A tyrosine stands on a helical face of the YtzH-like protein from Bacillaceae, sharing that surface with a methionine, a proline, an alanine and several long basic side chains. A nanobody is modelled against this site.

Target sequence: MTLTTNHLLTLLQDILHEQSSELQADVSEYQQIKRLVKTMMANNSISNETLLQLLPEIYNYGRLGENAQNMEELIHSNKDNIEQWLHAIDETTLQ

Starting nanobody: QVQLVESGGGLVQSGDSLRLSCTASGRAVENLIVGWYRQAPGKRRELVADIFPGGITVYADSVKGRFTISRDNTKDTVYLQMNSLKPEDTAVYYCNAFDGLTGRDYWGKGTQVTVSS

A model of the two together, with the target as the first chain:
């Protein structure tokens, strides 16, 4: 793998933060969320238990977003979840 | 390179069960994300279930409680046990494997499941 775990987490964090801030997204961003999560789970690269338990939820969010009719509505309904995910990512990168 | 062969599809009646199998070659299945997708005529392909390295599973809401994904690492095979089948489960079911080392998806050719009322 050519990217480190911290690089993958930073990319995921950037996407989630921008979606939550702007209430906008496109299909490619959701596809990217899915692939980032799949890569980290396939690598077994996450040791933080809280984040590890949340990865399937983030993956499912990507699946829903990729097929969403109204992405603004999906982001809004998930704002608390996104905040929780961003917090767990911060804790993992801070150690 | 990963090759996938699905089997177990068929014609059944509403309420019946079927078990689909997906056998992988080229990589050990325990190191892949393996999933079942389905596509009904005129619809987009949708995820049915995934199984991740380490055994975590994810299901589509429409199949939770009725379908179970499982893995036999000694046979490099992933199963989808489909119980309480409904006509709306009628579709071609595809096996997918995702390889985290290469970032590639691999797909089987699909197996037809038809559920009559």

Residues are numbered sequentially along each chain, not by an antibody scheme. At the start, the binder's CDR2 holds target Y59 through a hydrogen bond from D50 and the ring of F52. In CDR3, F98 lies against target R35, K38 and T39, and D105 forms salt bridges with the first two. Nothing here is measured: the structures are predicted, and each change in binding is inferred from how a model rates the interface. Every trial makes one swap in the parent, the best design so far.

The first trial, L101Y in CDR3, lowers computed binding. The leucine has no stable contact with the target, and the tyrosine variant cannot be placed reliably, so the contacts do not explain the loss.

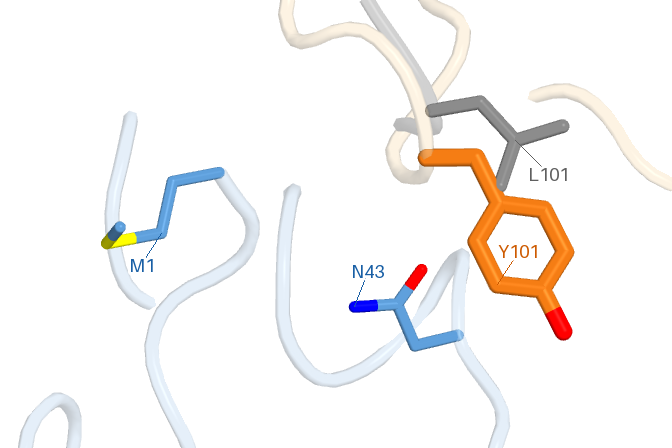
L101Y near target M1 and N43, with the old side chain gray, the new one orange and target residues blue. Only one of the repeated predictions is pictured each time, with dashes for its possible hydrogen bonds; a bond that most other predictions lack is treated as absent in the text.

With I33V in CDR1, computed binding goes up. Valine is one carbon smaller but still rests on target K38 and A42. Binder F52 now also reaches K38, and the backbone of binder G100 hydrogen-bonds to target N43, although binder I56 leaves target P56. The smaller side chain may let neighbouring loops settle differently. This variant becomes the parent.

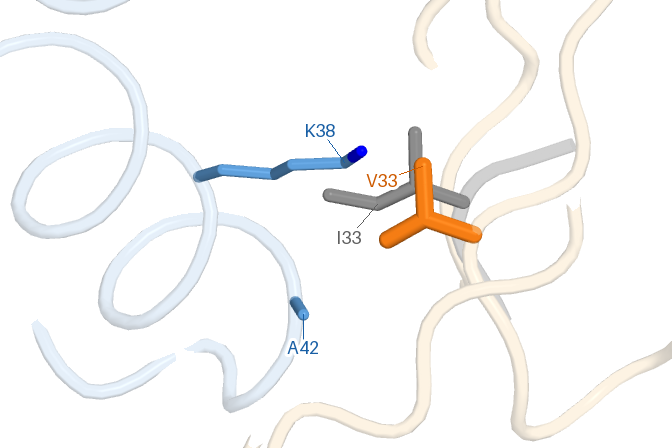
I33V beside target K38 and A42.

P53G in CDR2 sends computed binding sharply down. The proline sits against target A42, whereas the glycine variant has no dependable predicted pose. Glycine removes a small nonpolar surface and frees the backbone, and either could matter.

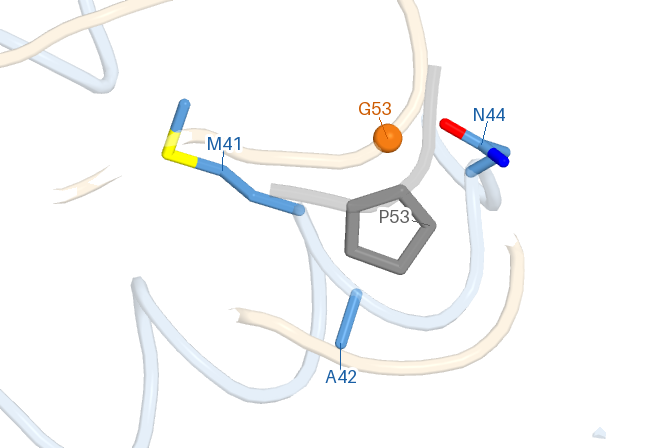
P53G with target M41, A42 and N44.

Computed binding holds about level with L101F. The ring lies against target N43, which leucine only grazes, but the added contact brings no clear benefit and the swap is not kept.

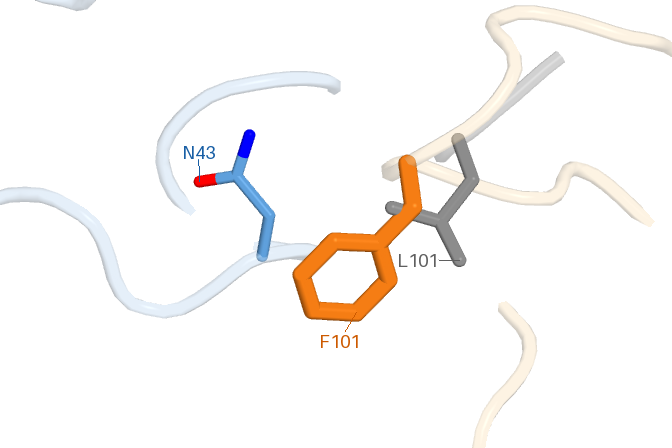
L101F next to target N43.

N96E in CDR3 also leaves computed binding essentially unchanged. Glutamate turns a marginal contact with target K38 into a salt bridge. The cost of drawing both charges out of water may cancel their attraction. The parent keeps N96.

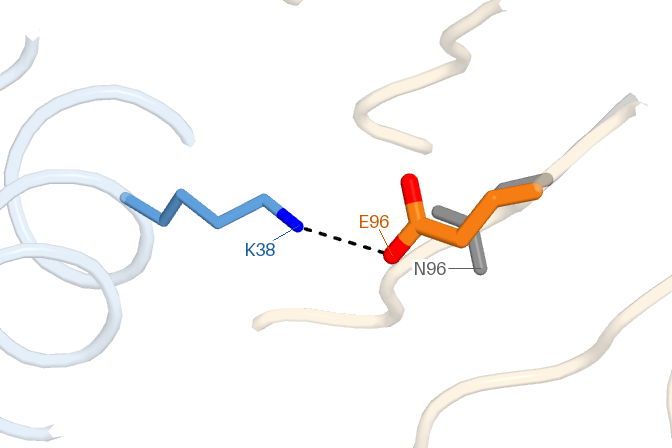
N96E and target K38.

After V58F in CDR2, computed binding rises steeply. Valine touches only target Y59, while phenylalanine spans M41, P56, Y59 and R63. A broad ring plausibly suits this patch, where even the arginine offers a flat face and a hydrocarbon stem. Binder I56 returns to target P56, and the binder's own Y59 makes a backbone hydrogen bond to target R63, which loses its contact with framework L47. The swap joins I33V in the parent.

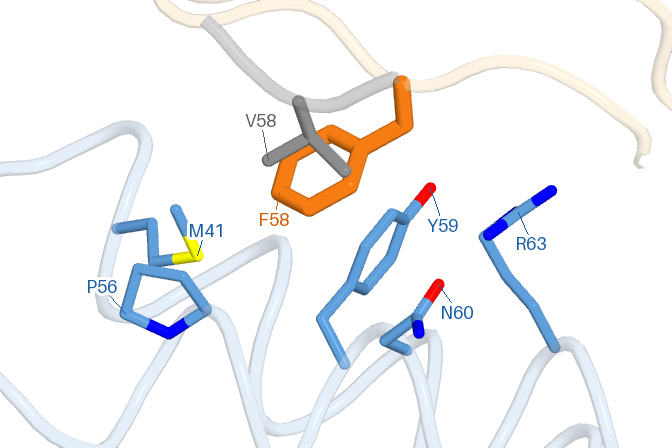
V58F among target M41, P56, Y59 and R63.

G103Q in CDR3 raises computed binding. The backbone hydrogen bond to target R35 survives, and the new side chain lies against target T2 and T39 and hydrogen-bonds to the backbone of L3. Glutamine's length and amide tip appear to extend the interface to the target's N-terminal loop. This swap is carried forward too.

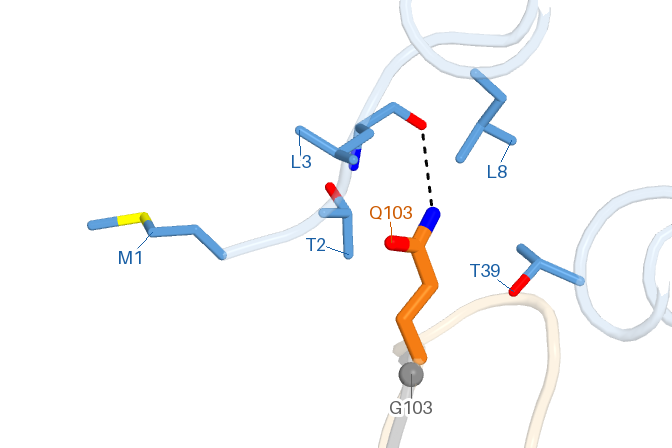
G103Q with target T2, L3, L8 and T39.

Computed binding goes down with I56W in CDR2. Tryptophan keeps isoleucine's contacts with target M41 and P56 and adds L52, and binder G100 gains a backbone hydrogen bond to target N43. However, binder Q103 lets go of target T2 and L3, so the extra bulk may shift how the nanobody sits.

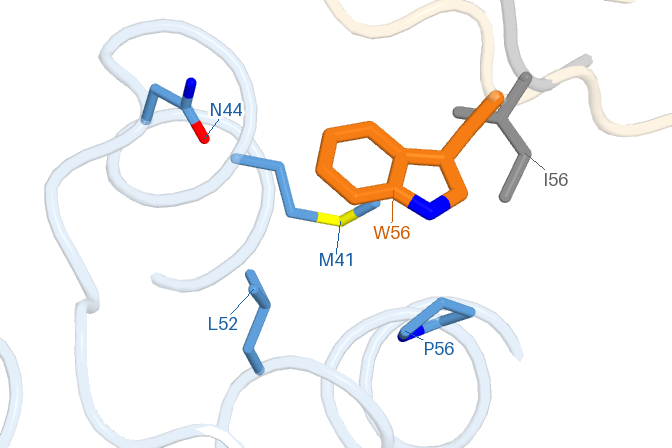
I56W near target M41, L52 and P56.

P53V brings a large fall in computed binding. Valine scarcely reaches target A42, on which proline rests, and binder Q103 again loses target T2 and L3. Since both glycine and valine fare badly, the position probably depends on proline's particular shape and backbone restraint.

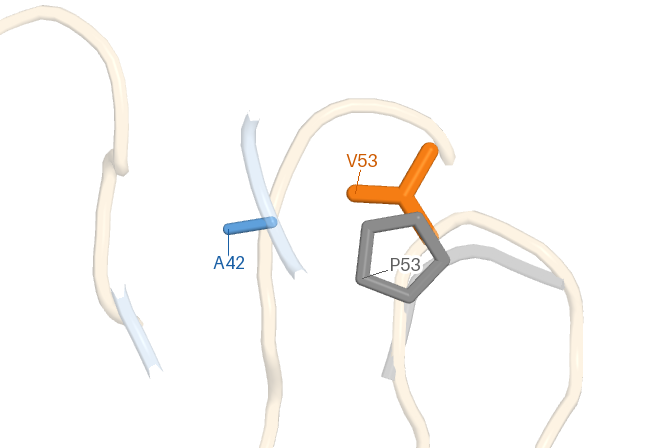
P53V beside target A42.

With F52R in CDR2, computed binding drops far below the parent's. Phenylalanine bridges target K38, M41 and Y59, while the arginine variant yields no trustworthy pose. A positive charge is likely a poor match for a largely nonpolar patch bordered by lysine.

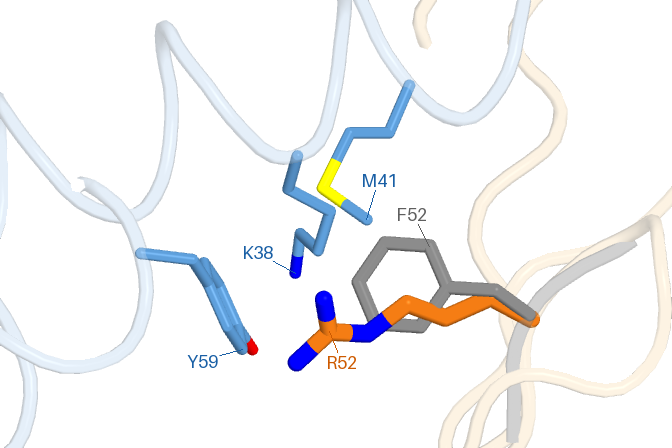
F52R laid onto the parent's pose, with target K38, M41 and Y59.

F58N cuts computed binding heavily. Asparagine retains target Y59 but gives up M41, P56 and R63, and binder F98 slips off target T39 and A42. Like the original valine, it seems too small to cover the patch.

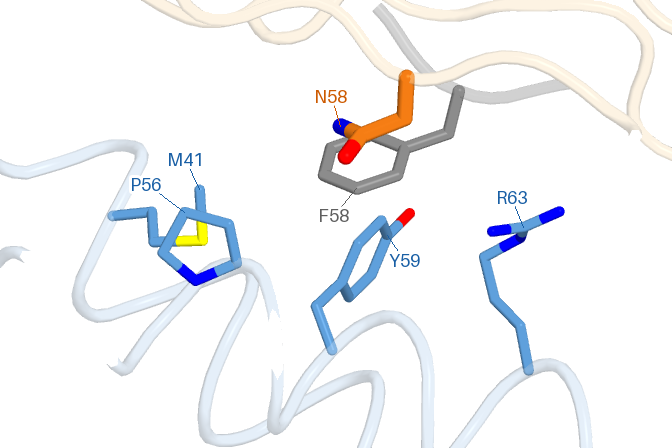
F58N among target M41, P56, Y59 and R63.

The I56Y trial lowers computed binding. Tyrosine meets target M41 and P56 just as isoleucine does, but binder Q103 parts from target T2 and L3. Both aromatic swaps at position 56 share this distant loss, which suggests that a large ring here disturbs the overall fit.

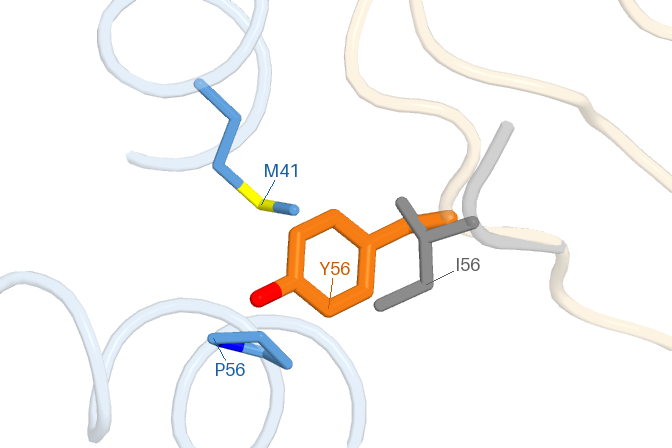
I56Y next to target M41 and P56.

Computed binding plunges with F52G. Glycine only brushes target M41, and the ring's contacts with K38 and Y59 vanish. Binder V33 and L47 pick up target M41 and Y59 respectively, but binder Q103 loses target T2, L3 and T39. Together with the arginine result, this points to the ring as a central support.

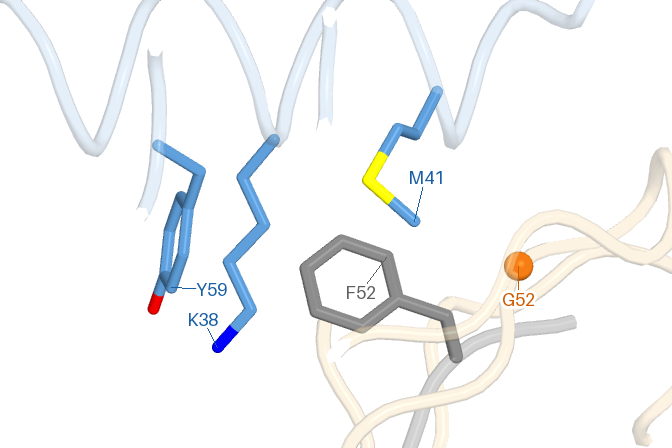
F52G with target K38, M41 and Y59.

F98T in CDR3 takes computed binding down. Phenylalanine stretches across target R35, K38, T39 and A42, whereas threonine touches and hydrogen-bonds to K38 alone. The polar bond apparently cannot replace the broad coverage of the helix.

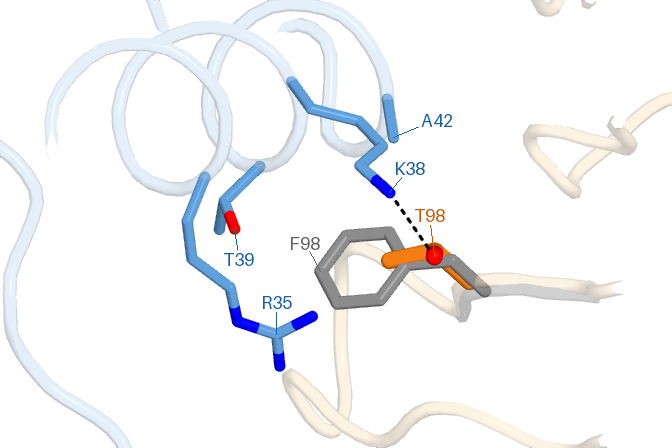
F98T beside target R35, K38, T39 and A42.

Computed binding also declines with F98L. Leucine keeps target K38 and T39 but misses R35 and A42, and binder F58 loses target M41. Nonpolar character alone therefore seems insufficient without the ring's reach.

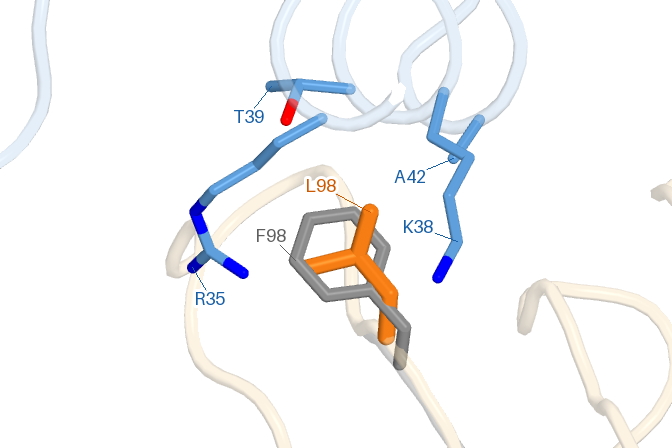
F98L beside target R35, K38, T39 and A42.

G100T in CDR3 drives computed binding far down. Glycine skims target T39, A42 and N43, while threonine presses on T39 and hydrogen-bonds to N43. Other contacts appear, including a hydrogen bond from binder R44 to the backbone of target E66. Yet binder V33, I56 and F98 lose target A42, P56 and T39 respectively. A side chain here may displace the established packing or alter a turn that needs glycine.

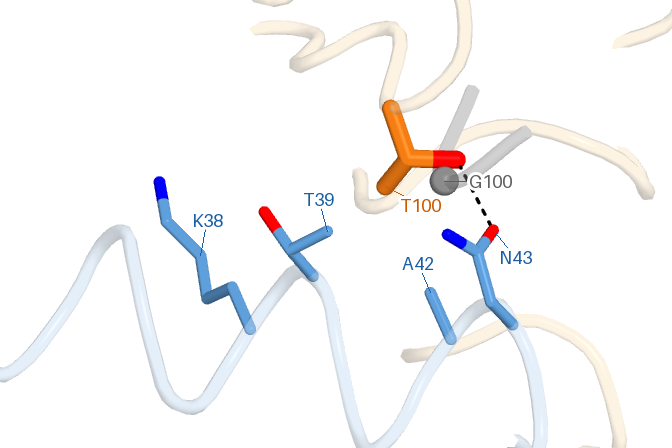
G100T with target K38, T39, A42 and N43.

The best design overall is I33V/V58F/G103Q. Its computed binding is far above that of the starting nanobody, and its interface is predicted with confidence.

Final sequence: QVQLVESGGGLVQSGDSLRLSCTASGRAVENLVVGWYRQAPGKRRELVADIFPGGITFYADSVKGRFTISRDNTKDTVYLQMNSLKPEDTAVYYCNAFDGLTQRDYWGKGTQVTVSS

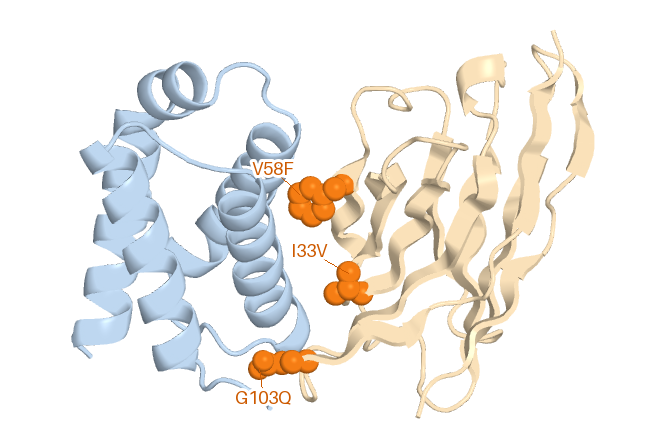
The final complex, with the target pale blue, the binder pale orange and the side chains that differ from the start as orange spheres.

For this target, the predictions favor an interface carried by three binder phenylalanines. F52 and F58 cover the patch around target M41 and Y59, and F98 lies along the target helix from R35 to A42. Compact residues are preferred around these rings: valine at binder position 33, proline at 53, isoleucine at 56 and glycine at 100. Polar groups complete the fit, with binder Q103 reaching the target's N-terminal loop. Binder D50 and D105 pair with target Y59 and R35 respectively, though no trial tests either.

The predictions argue against shrinking the three rings, placing arginine at 52, replacing P53 or G100, and putting a bulky aromatic at 56 or tyrosine at 101. An added salt bridge or hydrogen bond does not by itself ensure higher computed binding, least of all when the central packing is given up to make it.